The target is an HPr family phosphocarrier protein from Paenibacillaceae, a member of a family known for relaying phosphoryl groups during bacterial sugar uptake.

Target sequence: MRVEKDIIVLRPDGLHARPAAELVKQMKQYESNIHIIYKDTKIDGKSIIQLMKLSVKQGEMLKVEIEGDDADEVAAAIERFLSSE

The site is a mostly helical face. Its nonpolar part includes A17, A21, V24, I48, I49 and M52, bordered by H16 and the positively charged R18, K25, K28 and K53. The binder is an 87-residue miniprotein that meets this face mainly with its second and third helices.

Starting binder: KKKKIKKEIKELLELIKRFEEKMEEYIEEAERNGGDPEDVLDERIMELMDEVEQDFDPNDPEIEEAFDKAIEKLVEKFEELLEEYAN

Co-folded model of the target and the binder:
């Protein structure tokens, strides 16, 4: 099962150190392979180092590519996390 | 409360510095055990983040700013070490 989705980062704090760590902690609980694409950079969504290097700010768009049996659950979790008000 | 916050920032930076000093040790241990140094370092950073969450106030903007800057430099150090070991 494969899911691709574009998600806008609505979190006020964007995806810097602490939010990135929290997202990765959630992603590591799923079996799917997760890739995040930002400005032509593709990284492992389960790697906190790679995610922190993106330095994604509020209002920017990420593309997620998810492959696995729980891909729908992963996509929903990422969207909920990034769309937190 | 300003003095307490500055003391917390100092403690946070000392924690991160000790982690930075151990980074080469983590890489060497991973290679000795047949593991991937990047995976081991990633796991160790997640453990550091858990400790920071438990011990330091996440709602204080001065603490968060100091943490973000220190982590950015830590990640740069990671990249330098990984490149050094790859070459």

Every structure here is a computer model, and every verdict on binding is calculated from such models rather than measured. Each candidate is compared with the incumbent, the best design so far.

We begin with F to L at binder position 67, in the third helix. In this variant, predicted recognition of the target is better. The phenylalanine rests against target A17, and the leucine touches both A17 and R18. A smaller, branched side chain may fit this spot more easily than a rigid ring. Elsewhere, binder E38 loses its hydrogen bond to target Q50, and binder E53 no longer sits near the like-charged target E22. L67 is carried forward.

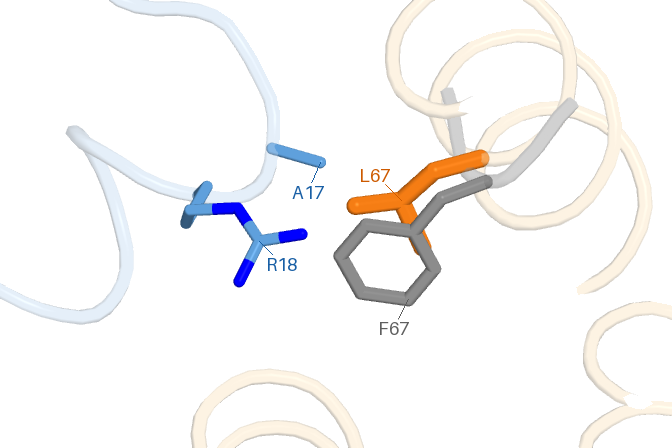
F to L at position 67 beside target A17 and R18, with the old side chain gray, the new one orange and target residues blue. Only one of the repeated predictions is pictured each time, with dashes for its possible hydrogen bonds; the discussion ignores those that don't recur across predictions.

Next comes D to E at position 42, in the second helix. The computed outcome for engagement of the target is a loss. The aspartate forms a salt bridge with target K28 and hydrogen bonds to S47 and the backbone of I48 and I49. Glutamate keeps the bond to S47 but gives up the bridge and the backbone bonds. The charge is the same, so the extra methylene probably puts it in the wrong place. D42 stays.

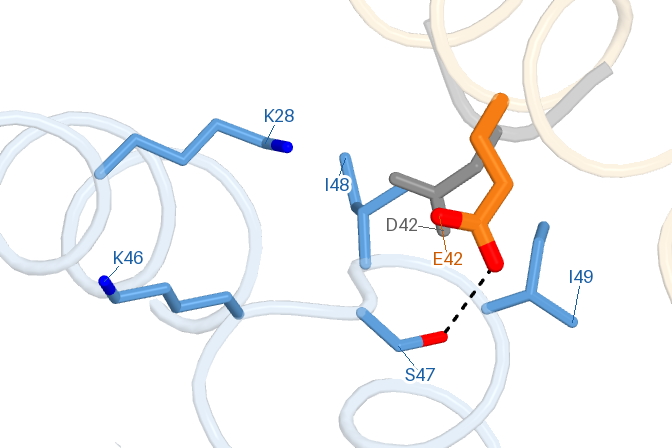
D to E at position 42, with target K28, K46, S47, I48 and I49.

With D to N at position 55, the binder is predicted to be about as strong as the incumbent. Neither residue makes steady contact with the target, so removing this charge seems to matter little, although binder M49 slips off target A17. The change is not kept.

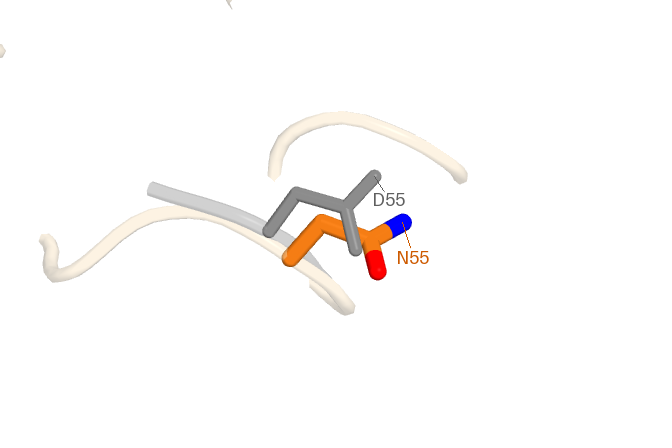
D to N at position 55, with no target residue close enough to draw.

In the variant with E to Y at position 64, in the third helix, modelled recognition is far poorer. The glutamate lies against target R18 and forms a salt bridge with it. With tyrosine, the binder cannot be placed reliably, so we have no new contacts to interpret. Losing the arginine's charged partner is a plausible cause, and E64 remains.

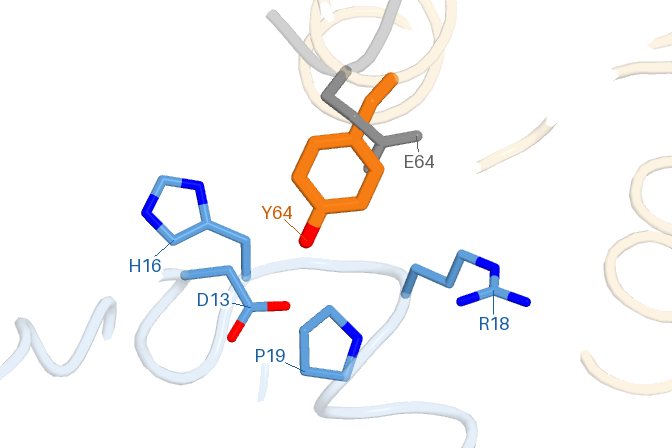
E to Y at position 64, with target D13, H16, R18 and P19.

For E to K at position 72, the predicted outcome is an improvement. The glutamate has no lasting contact with the target, whereas the lysine leans on target M52. Lysine's long hydrocarbon stem can cover nonpolar surface while its charged tip stays in water, which may explain the gain. Although binder D42 loses its bond to the backbone of target I49, this candidate becomes the incumbent.

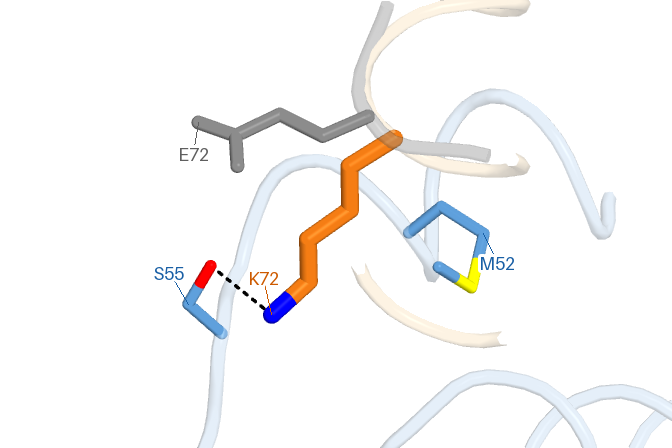
E to K at position 72, with target M52 and S55.

Changing V to I at position 52, in the binder's second helix, gives a weaker predicted binder. Both side chains only graze target R18. Binder E53 moves back near target E22, a possible source of repulsion, but the contacts at position 52 itself offer no explanation. Valine is retained.

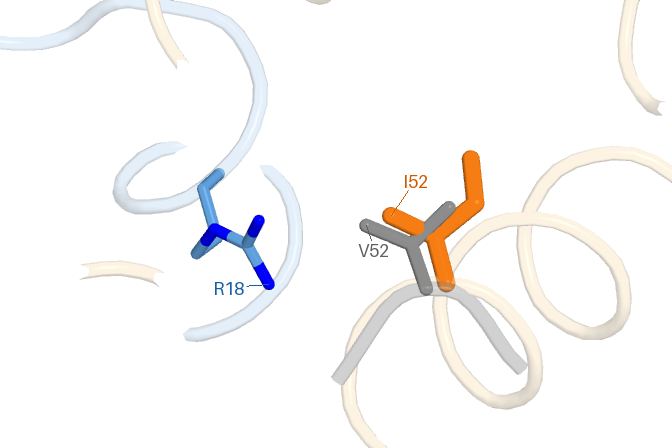
V to I at position 52, beside target R18.

With L to M at position 41, computed recognition is better. Both residues press against target I49, and binder M49 loses a contact with target R18. Flexible, unbranched methionine may mould itself better to the isoleucine, though the contacts alone do not show why it helps. M41 joins L67 and K72 in the incumbent.

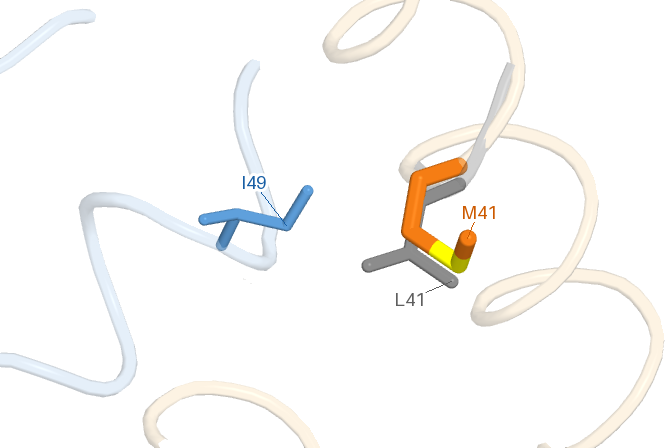
L to M at position 41, against target I49.

D to E at position 42 is now tried on this incumbent, and the predicted result is a loss. This time glutamate bonds to target S47 and the backbone of I48 and I49, while several binder contacts shift elsewhere, including the loss of K72 against target M52. What both glutamate models lack is the salt bridge to K28, which suggests that added hydrogen bonds do not replace it. Aspartate stays.

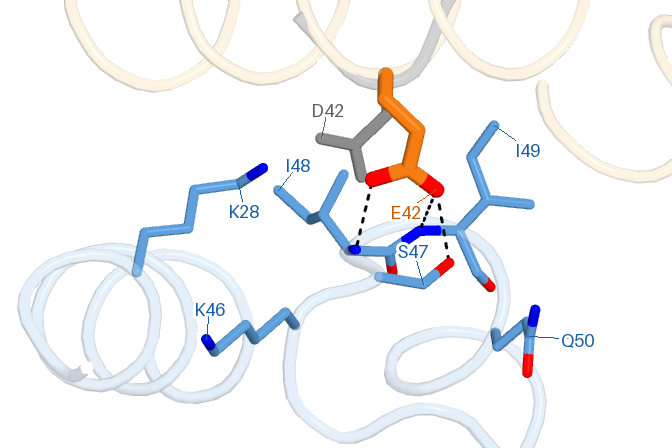
D to E at position 42, with target K28, K46, S47, I48, I49 and Q50.

V to I at position 52 also returns, and is expected to bind more weakly than the incumbent. The side chain still only brushes target R18. Binder M49 gains contact with target M52, but M46 leaves target A21, K72 leaves target M52, and the backbone of F56 loses its hydrogen bond to R18. The added bulk may disturb how the binder sits, and the change is dropped.

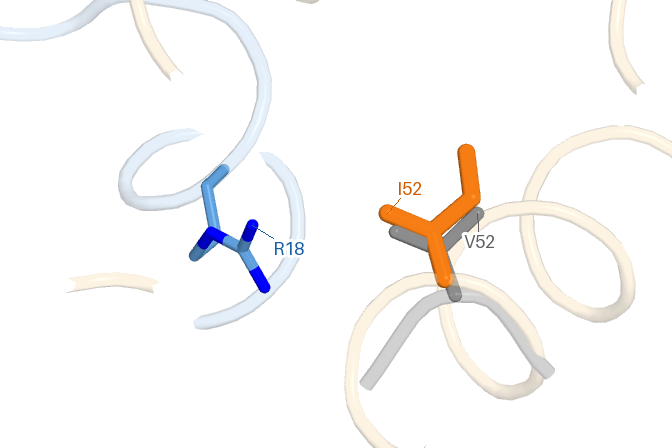
V to I at position 52 in the M41 background, near target R18.

In the variant with E to D at position 51, predicted recognition is intact. Neither acid engages the target consistently, so shortening the side chain has little to disturb. With no gain, the incumbent stands.

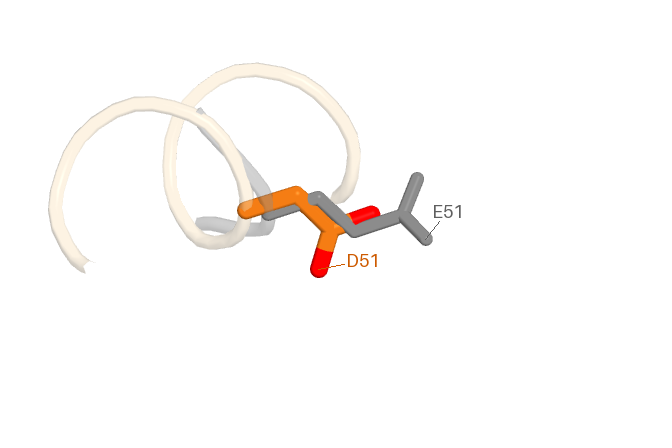
E to D at position 51, with no target residue near enough to show.

The modelled outcome of F to I at position 56, in a binder loop, is essentially no change. This residue bonds to target R18 through its backbone, which isoleucine supplies just as phenylalanine does. Binder K72 picks up a hydrogen bond to target S55 without evident benefit. F56 is kept.

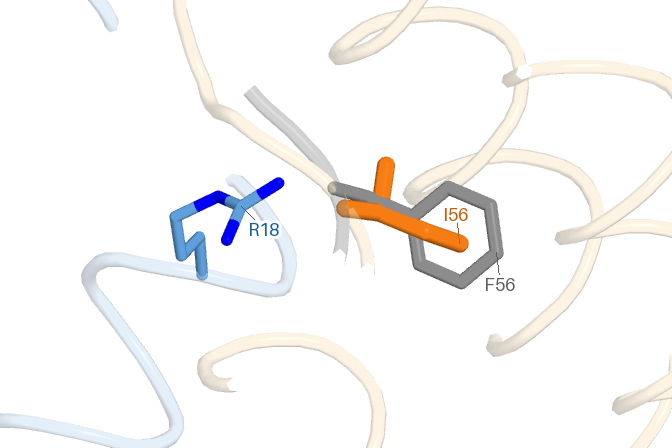
F to I at position 56, beside target R18.

With D to W at position 50, the binder is no different from the incumbent in predicted binding. The aspartate's salt bridge to target K25 disappears, and tryptophan finds no steady contact in its place. Some salt bridges evidently count for little, perhaps because water competes well for the charges. D50 remains.

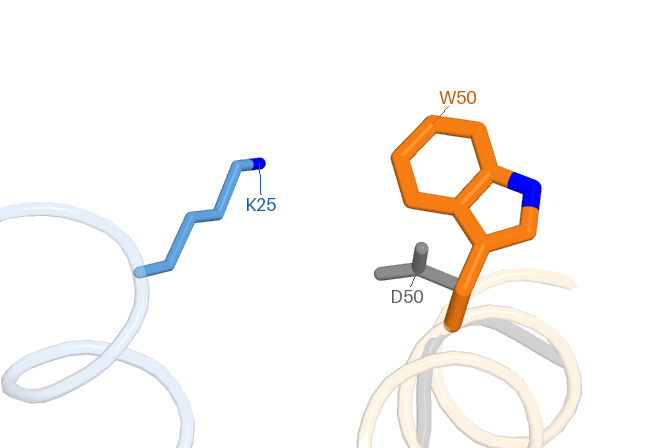
D to W at position 50, near target K25.

After D to E at position 68, computed recognition holds steady. Either acid lies against target H16 and accepts a hydrogen bond from the backbone of A17, so this spot appears to tolerate the extra length that position 42 does not. Binder K72 adds bonds to target S55 and the backbone of M52, but the candidate does not displace the incumbent.

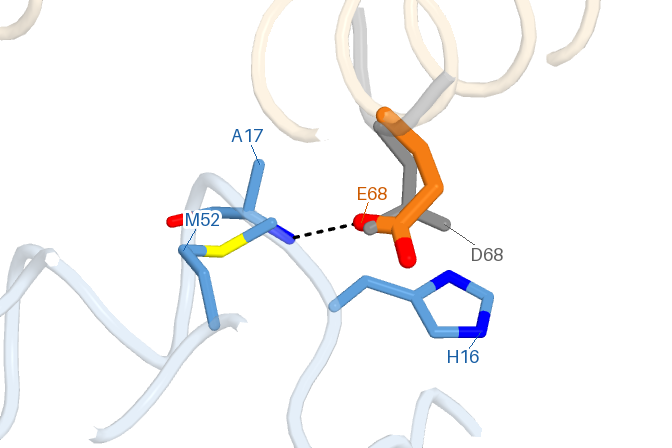
D to E at position 68, with target H16, A17 and M52.

For E to F at position 64, the predicted outcome is a large loss. The ring still touches target R18 but cannot form a salt bridge. Binder F56 and D68 also lose their hydrogen bonds to target R18 and A17, and M46 leaves target A21. Taken with the tyrosine result, this suggests that R18 needs an opposite charge here, or that an aromatic ring is too bulky. E64 stays.

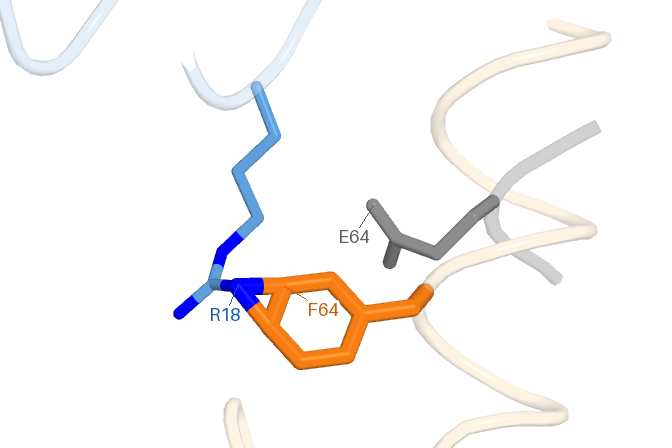
E to F at position 64, against target R18.

Changing V to W at position 52 yields a weaker binder in the model. Tryptophan loses even valine's slight touch on target R18, and the backbone bond from binder F56 to R18 goes too. Both larger replacements fare worse, so space here may be limited. Valine remains.

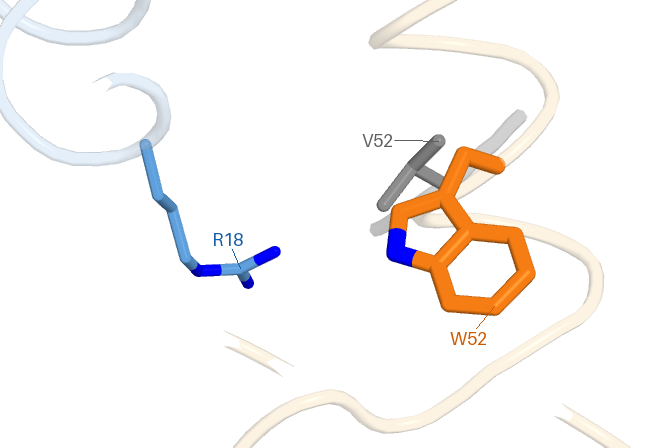
V to W at position 52, near target R18.

In the variant with F to M at position 78, predicted recognition is poorer. Methionine still meets target I49, but binder M41 no longer does, and M46 and K72 lose their contacts with target A21 and M52. New contacts from binder D42 and M49 do not compensate. The rigid ring may help organise the packing around I49, and F78 is retained.

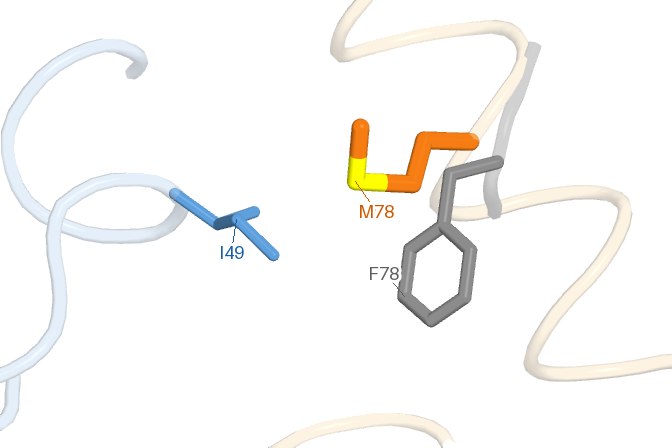
F to M at position 78, against target I49.

The best design overall therefore carries L to M at position 41, F to L at position 67 and E to K at position 72. It is predicted to bind far better than the starting design, with a confidently modelled interface.

Final binder: KKKKIKKEIKELLELIKRFEEKMEEYIEEAERNGGDPEDVMDERIMELMDEVEQDFDPNDPEIEEALDKAIKKLVEKFEELLEEYAN

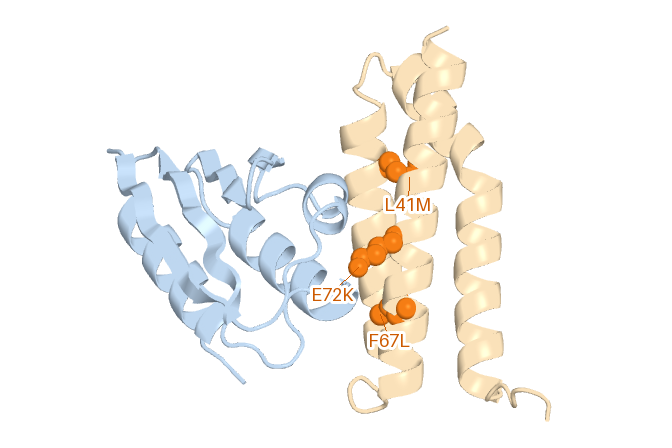
The final complex, with the target pale blue, the binder pale orange and the side chains that differ from the start as orange spheres.

For this target, the predictions favor a nonpolar centre flanked by well-placed acids. Binder M41, I45, V75 and F78 gather around target I49, with methionine preferred to leucine at 41 and phenylalanine to methionine at 78. Binder M46, M49, L67 and I71 cover the surface formed by target A17, A21, V24, I48 and M52, with leucine preferred to phenylalanine at 67 and lysine at 72 extending the cover on M52. Binder positions 45, 46, 49, 71 and 75 are never varied, so their roles rest on the structures alone, as does that of the salt bridge from binder E79 to target K53.

Among the acids tested, the models favor glutamate at 64 for target R18 and the shorter aspartate at 42 for K28. Either acid serves at 68, and positions 50, 51, 55 and 56 tolerate the replacements tried. The predictions argue against lengthening D42, enlarging V52 or giving up the ring at 78, and most strongly against trading E64 for an aromatic residue.